# Designing a minibinder against a Collinsella PTS EIIB protein

The target is a PTS EIIB type-4 domain-containing protein from Collinsella, and the sequence shown may be a single domain of it. The binding site is a largely helical patch together with neighbouring loops.

Target sequence: MIKLLRVDERLVHGQVALAWTNSLNADCIFVVNDDVRKDKLRLTTLKMAVPAGVKFVSKSVDDAVEVLNSGKTDKYKMLIVVDSVADALKLAKGTGLVTSVNLGNMKRLEGRRQLTSSVFATDEEIGAIRELLSMGVSVGCQPVPTEASVPVETLI

Starting minibinder, 91 residues: SDEGLSPSGRRERRRERRKEALAEYIFGLQKKIFEAIMAGESRRVVRRLAKKLKRAFRSYRKKFGAEYVRYYENLSDDELAEKVKNMFLSQ

Structure prediction before any mutation:
């Protein structure tokens, strides 16, 4: 079961990983990213950020779609993390299992418009967010579980 | 292989190999920490390995720009060792 699909450009990091797994009662963190699987140090530092007793899975986008559709992950209470709205959209389209997306951390870069203090997006990224909304997926900006989720449609 | 690469391409390939070698050294230290903990080695032995790991993280960050390791450089030795242990147990 997908408890949350989170967009966070840092993927999995310390206090945020603990806070979200506790809030969601998650037993699995599933990192979906094409580049992390190619970088041993990045992968092990992500694993080190995972709370004790929580399973860690890392897959490419295509492999994640395949395994999610297989039903093999249905028994887990998963926090799925991607580093882009584009990959969140691919998961939503490829599985039909995504009901909500959390925009947690999208850093300030040239060409990005500010949506919140922690979320900046280009017009193309906003287009991907609108596509998620058009599919009936709820999208909210929320950096940590103790803050209120801001519905993204009020910001775009 | 470096065959057919320009001088700048050969320099980039050598840098990649050094990056991979340091990453493998770091993983080796992580494995040694885990093995030391599971074997019941003293806290002093584990802390010495954790100090080595932090130095290797700092070197990797400075040489290759991996800012994501900075958090681990700033942990206490005991905290870092605990995270390494949990990394291996969660596999």
């Amino acid at each position: 079961m997908i408890k949350l699909l989170r967009v966070d450009e840092r993927l999995v990091h310390g206090q945020v990983a603990l806070a979200w797994t506790n809030s969601l009662n998650a037993d699995c963190i599933f990192v979906v990213n094409d580049d992390v699987r190619k970088d041993k140090l990045r992968l092990t530092t992500l694993k080190m950020a995972v709370p004790a007793g929580v399973k860690f899975v890392s897959k490419s986008v295509d492999d994640a779609v395949e395994v999610l559709n297989s039903g093999k992950t249905d028994k887990y209470k998963m926090l799925i993390v991607v580093d882009s709205v584009a990959d969140a959209l691919k998961l939503a389209k490829g599985t039909g299992l995504v009901t909500s997306v959390n925009l947690g951390n999208m850093k300030r870069l040239e060409g990005r418009r500010q949506l919140t203090s922690s979320v900046f997006a280009t017009d193309e990224e906003i287009g991907a967010i609108r596509e998620l909304l058009s599919m009936g997926v709820s999208v909210g900006c929320q950096p940590v579980p103790t803050e209120a989720s801001v519905p993204v449609e009020t910001l775009i | 292989s470096d065959e057919g690469l320009s001088p700048s391409g050969r320099r980039e390939r050598r840098r990649e190999r050094r990056k991979e070698a340091l990453a493998e050294y770091i993983f080796g230290l992580q494995k040694k920490i885990f093995e030391a903990i599971m074997a019941g080695e003293s806290r002093r032995v584990v802390r010495r390995l954790a100090k080595k790991l932090k130095r290797a993280f700092r070197s990797y960050r400075k040489k290759f720009g991996a800012e994501y390791v900075r958090y681990y450089e700033n942990l206490s030795d005991d905290e870092l060792a605990e995270k390494v242990k949990n990394m291996f147990l969660s596999q």

The site includes the target helix spanning K40 to A49, the loop that follows through V54, and H13 to Q15. The binder meets it with side chains from four helices.

All structures and outcomes here are computational predictions, assessed at the interface rather than measured. Each trial alters the working design, meaning the best so far, and is compared with it.

## Helix 4 and the surface around target M48

Trial 1 changes S to Q at position 90, in binder helix 4, and the complex is predicted to form more readily. S90 only grazes target V54, K55 and F56, whereas Q90 hydrogen-bonds to the backbone of target K47 and rests against V50. Glutamine's greater reach probably helps. Q90 enters the working design.

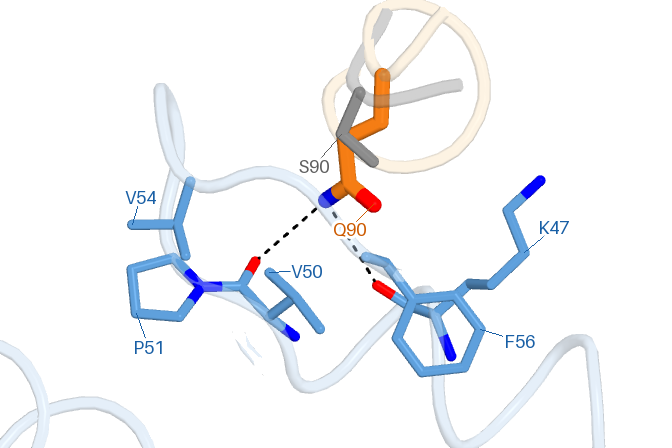
S to Q at position 90, with the old side chain gray, the new one orange, and target K47, V50, P51, V54 and F56 blue. In every panel, a dashed line is a polar contact in that particular model; the text counts only contacts that most of the models share.

Trial 2 changes K to Y at position 83, also in helix 4. Judged against the working design, the modelled hold on the target is looser. Both side chains lie against target M48, so the contacts do not explain the loss. K83 stays.

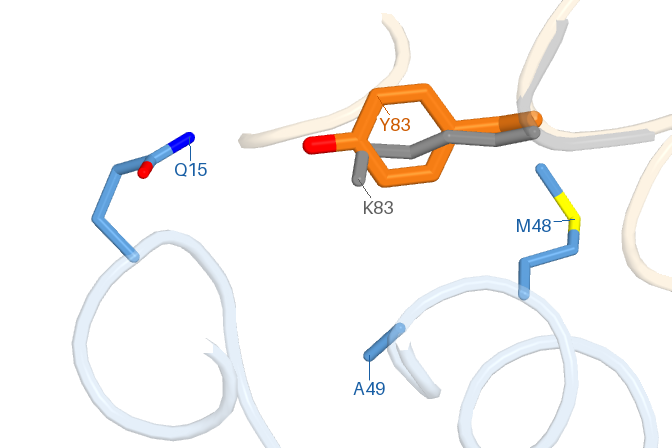
K to Y at position 83, with target Q15, M48 and A49.

Trial 3 changes M to D at position 87, in helix 4. Versus the working design, this variant is predicted to be much the weaker binder. M87 nestles among target T44, K47 and M48; with aspartate, the binder cannot be placed reliably. A short, charged side chain probably fills this space poorly and is costly to withdraw from water. M87 stays.

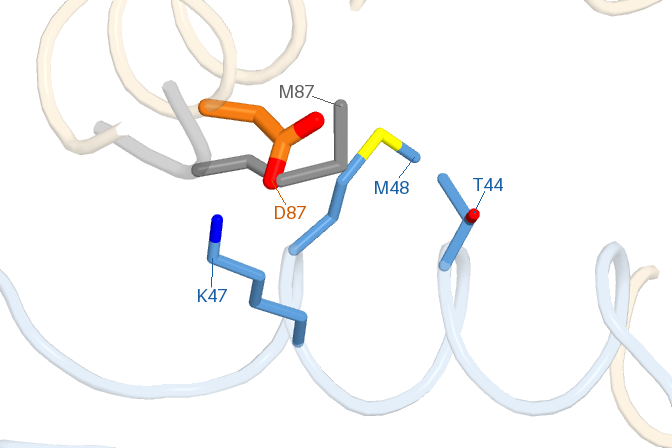
M to D at position 87, with target T44, K47 and M48.

## Helices 3 and 4 along the target helix

Trial 4 changes Y to I at position 68 in helix 3, K to M at position 83 in helix 4, and Q to W at position 91 at the chain's end. The computed result is a large loss in affinity.

Y68 hydrogen-bonds to target D39 and lies against L41, R42 and T45, while I68 only brushes T44. Position 83 trades target M48 for a faint contact with L41. Where Q91 grazes target K47, W91 bonds to the backbone of E9 and leans on R10 and R42. The whole binder shifts, parting its F57 from target T45 and its V84 from target M48. The new contacts apparently cannot replace the old, though no single change can be blamed. None is kept.

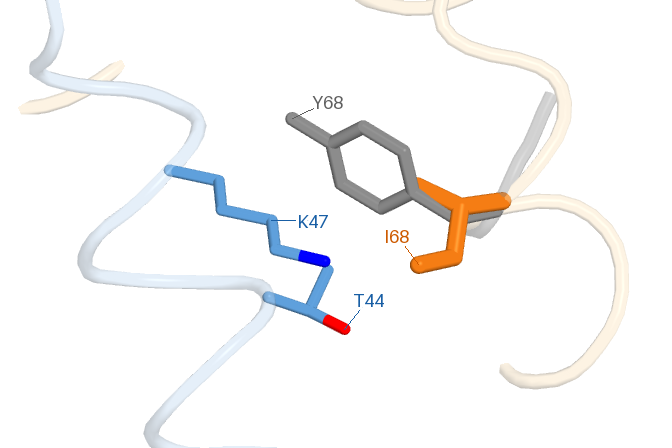
Y to I at position 68, with the old binder laid onto the new pose and target T44 and K47 drawn.

Trial 5 changes Y to W at position 68 and Y to N at position 72, both in helix 3, and N to Y at position 86 in helix 4. Taken together, these are predicted to disfavor binding strongly. In the working design, Y68 has the contacts just described, Y72 covers target T45 and M48 and bonds to the backbone of T45 and A49, and N86 skims target A52. The variant has no dependable placement. Crowding at 68 or losing the ring at 72 could contribute, but the effects cannot be separated. All are discarded.

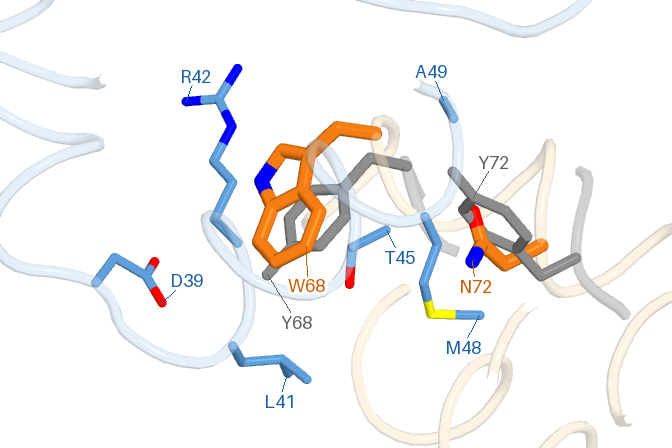
Y to W at position 68 and Y to N at position 72, with target D39, L41, R42, T45, M48 and A49.

## Helices 1 and 3 around target T44 and T45

Trial 6 changes F to L at position 27, in helix 1, and the complex is expected to form more readily. In the current model F27 rests on target K40, while L27 reaches both K40 and T44. Binder A23 now meets target L41 and binder Q30 hydrogen-bonds to T44, although binder Y68 leaves L41. The smaller hydrophobic side chain may let helix 1 settle more snugly. L27 is carried forward.

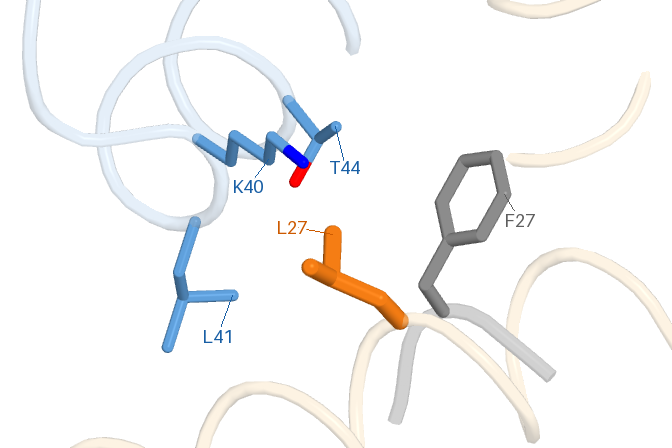
F to L at position 27, with target K40, L41 and T44.

Trial 7 changes Y to F at position 72. Judged against the working design, the predicted hold is neither firmer nor looser. Removing the hydroxyl removes the hydrogen bonds to the backbone of target T45 and A49, but the ring still covers T45 and M48 and now lies against A49. This suggests that the ring supplies most of the position's value. Y72 stays.

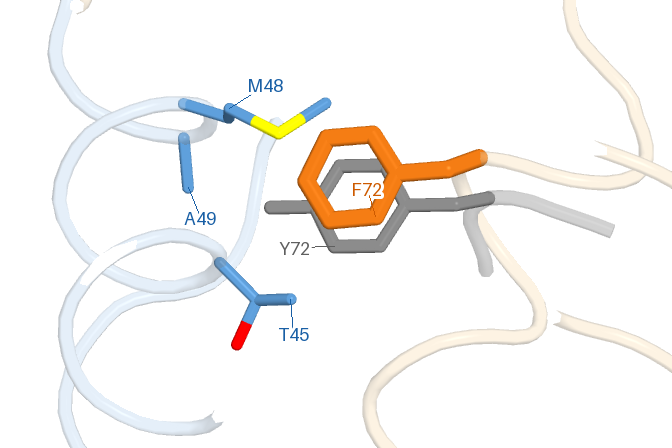
Y to F at position 72, with target T45, M48 and A49.

Trial 8 changes Y to N at position 68. Versus the working design, the variant is modelled as about an equally good binder. Tyrosine's contact with target R42 and T45 gives way to a hydrogen bond to T45, and binder Y71 picks up target G14. These gains may offset the missing ring. Y68 stays.

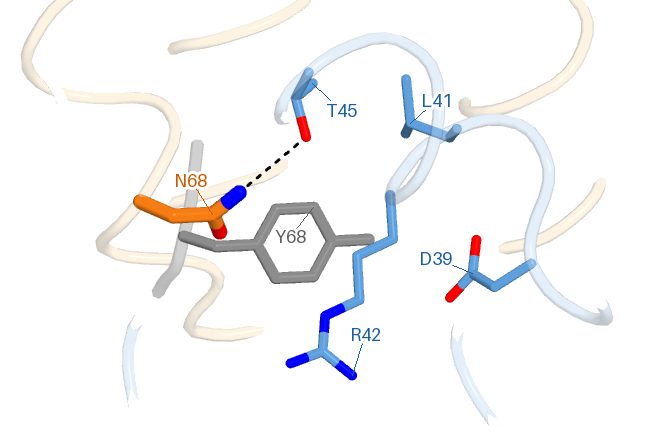
Y to N at position 68, with target D39, L41, R42 and T45.

Trial 9 changes Y to K at position 68, and the computed result is a large loss in affinity. Y68 sits against target R42 and T45, but the lysine variant yields no trustworthy bound arrangement. Since neutral asparagine is tolerated, losing the ring is an insufficient explanation; a positive charge beside target R42 is a likelier cause. The change is dropped.

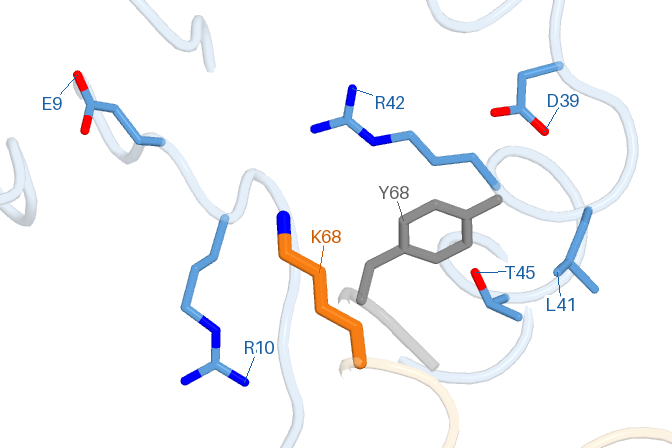
Y to K at position 68, with target E9, R10, D39, L41, R42 and T45.

Trial 10 changes L to H at position 27, Y to Q at position 72 and K to T at position 83. As a set, they are predicted to disfavor binding strongly. Unlike L27, which lies on target K40 and T44, H27 finds no stable contact. Q72 keeps target T45 and M48 and the backbone bond to T45, but loses the bond to A49. T83, like lysine, touches M48.

Elsewhere, binder A23 loses target L41 and binder Q30 loses its bond to T44, while binder Y68 regains D39 and L41 and binder Y71 meets G14. Loosening of helix 1 is a plausible cause, though histidine is not tested alone. The working design stands.

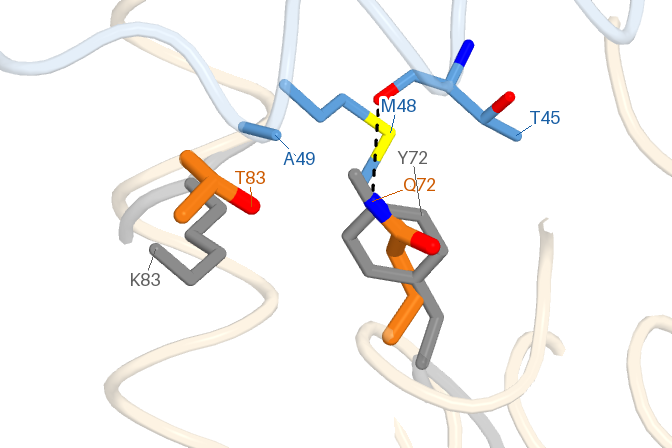
Y to Q at position 72 and K to T at position 83, with target T45, M48 and A49.

## The target loop and the adjoining helix

Trial 11 changes Q to N at position 90, and the complex is predicted to form about as readily. Q90, in the current model, rests on target V50. The shorter N90 hydrogen-bonds to the backbone of target P51, G53 and V54 and touches V54. Binder E24 gains a salt bridge with target K40, and binder Q30 and N86 settle against T44 and A52 respectively. However, binder A23 leaves L41 and binder V84 leaves M48. Exposed polar bonds compete with water, so the additions may only balance the losses. Q90 stays.

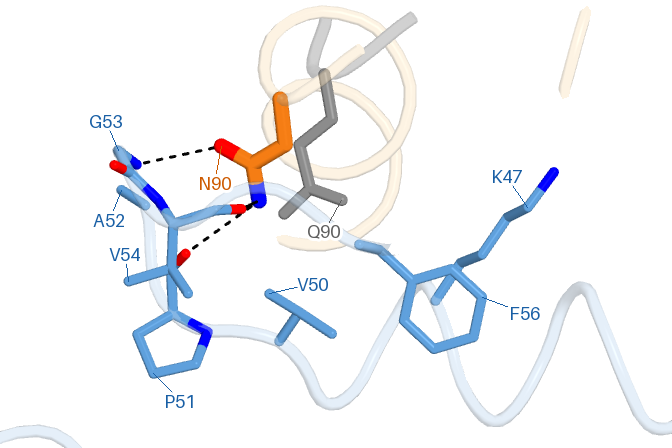
Q to N at position 90, with target K47, V50 to V54, and F56.

Trial 12 changes Q to I at position 30 in helix 1, along with V to L at position 69 and Y to F at position 72 in helix 3. Judged against the working design, the modelled hold is firmer. I30 replaces a hydrogen bond to target T44 with nonpolar contact on T44 and M48. L69 sits against target T45, which valine scarcely reaches. F72 again gives up its backbone bonds while covering T45, M48 and A49. Binder L27 also gains target L41, and binder Y71 gains G14.

Threonine's methyl group and methionine's side chain both suit hydrophobic partners, which may explain the gain. F72 alone is neutral in trial 7, pointing to I30, L69 or the combination. All three are carried forward.

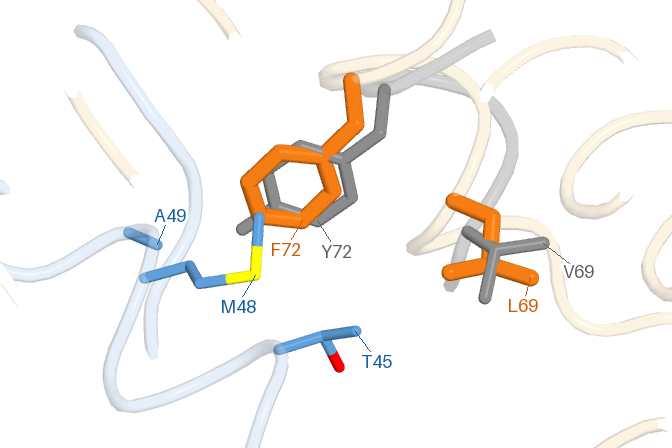
Y to F at position 72 and V to L at position 69, with target T45, M48 and A49.

## The helical face from target L41 to A49

Trial 13 changes K to R at position 83. Versus the working design, the variant is expected to bind about equally well. K83 now only skims target M48, whereas arginine hydrogen-bonds to the backbone of M48 and A49. The cost of immobilizing a long side chain and displacing water may cancel the benefit. K83 stays.

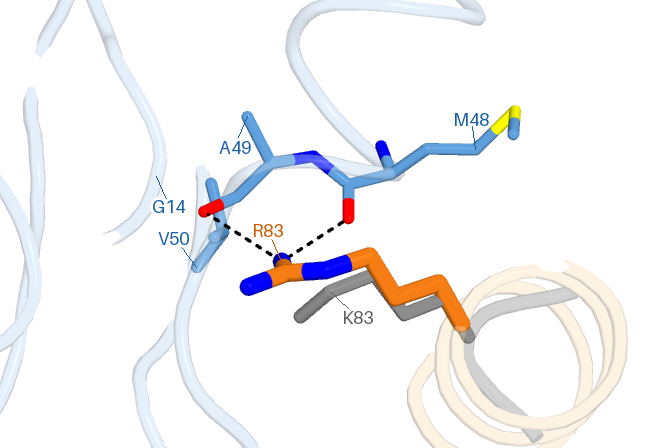
K to R at position 83, with target G14, M48, A49 and V50.

Trial 14 changes F to Q at position 57 and Y to W at position 60, both in helix 2, and L to K at position 69. The computed result is a large loss in affinity. F57 and L69 normally press against target T45, and Y60 against L41; the variant cannot be positioned with any certainty. Polar groups in a hydrophobic contact, or extra bulk at 60, could be responsible. None is kept.

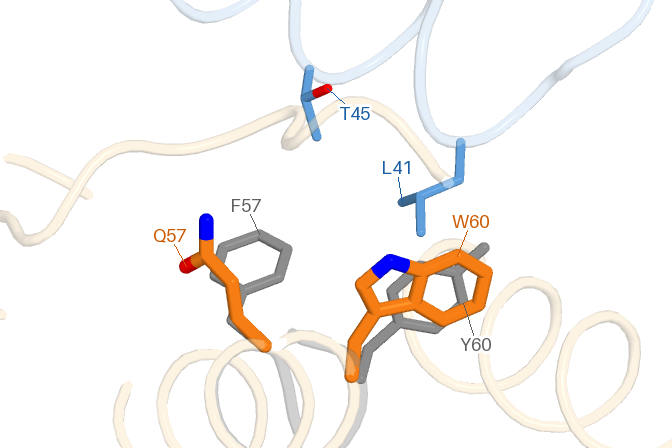
F to Q at position 57 and Y to W at position 60, with the variant laid onto the earlier design's pose beside target L41 and T45.

Trial 15 changes A to S at position 23, in helix 1. Taken on its own, this is predicted to be binding-neutral. Alanine rests against target L41 and serine only brushes it, suggesting that this small contact contributes little. A23 stays.

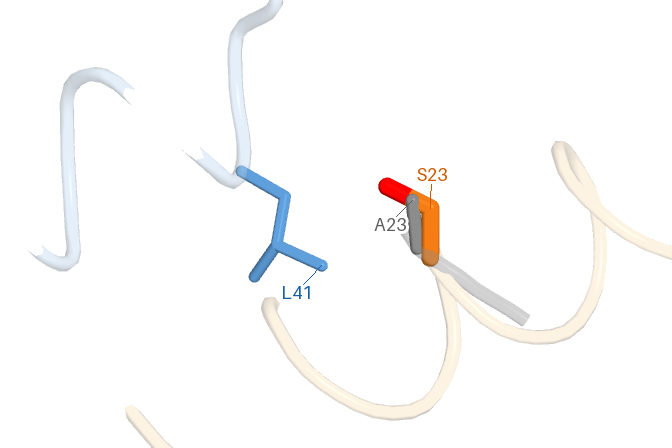
A to S at position 23, with target L41.

Trial 16 changes K to A at position 83, and the complex is predicted to form about as readily. Both residues make only marginal contact with target M48, and binder L27 loses target K40 without evident cost. Lysine's length and charge therefore seem dispensable here. K83 stays.

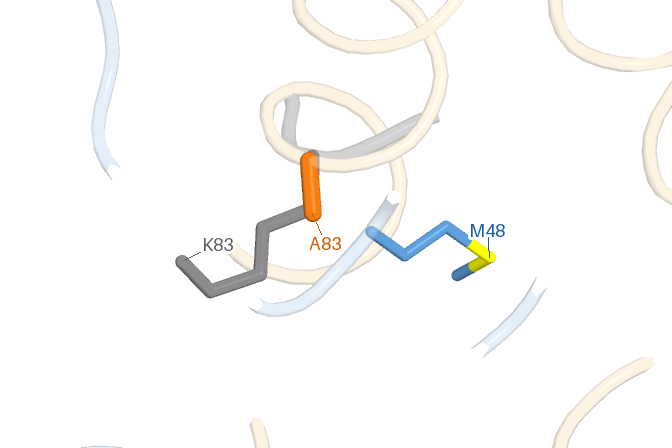
K to A at position 83, with target M48.

## The whole interface

The best design overall is the one from trial 12. It differs from the start by L27, I30, L69, F72 and Q90, is predicted to bind far better, and has a confidently modelled interface.

Final sequence: SDEGLSPSGRRERRRERRKEALAEYILGLIKKIFEAIMAGESRRVVRRLAKKLKRAFRSYRKKFGAEYLRYFENLSDDELAEKVKNMFLQQ

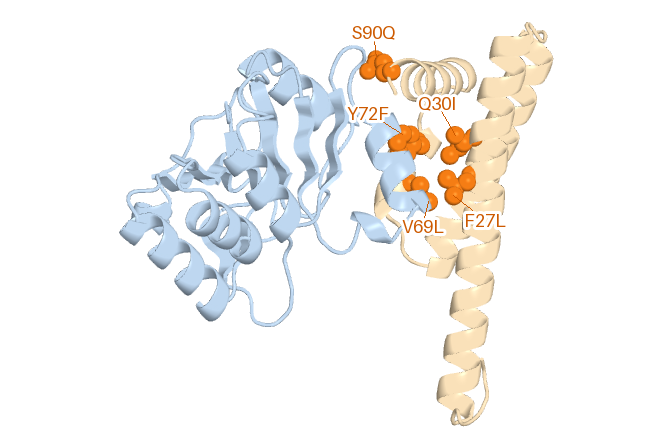
The final complex, with the target pale blue, the binder pale orange, and side chains that differ from the start as orange spheres.

The predictions favor a largely hydrophobic surface fitted around target L41, T44, T45 and M48. Binder A23, I26, L27 and Y60 surround L41; binder F57, Y68, L69 and F72 cover T45; and binder I30, F72, V84 and M87 meet M48, with L27, I30 and M87 also touching T44.

Single changes favor leucine over phenylalanine at 27 and methionine over aspartate at 87, while the ring at 72 does as well without its hydroxyl. Aliphatic side chains at 30 and 69 are favored as part of a group. Position 90 suits an amide that can reach the target backbone, although its partner varies between models and is V54 in the final one.

The predictions argue against aspartate at 87, lysine at 68, tyrosine at 83, and combinations that put polar residues into the hydrophobic contacts. On this target, they reward close nonpolar fit more consistently than extra hydrogen bonds.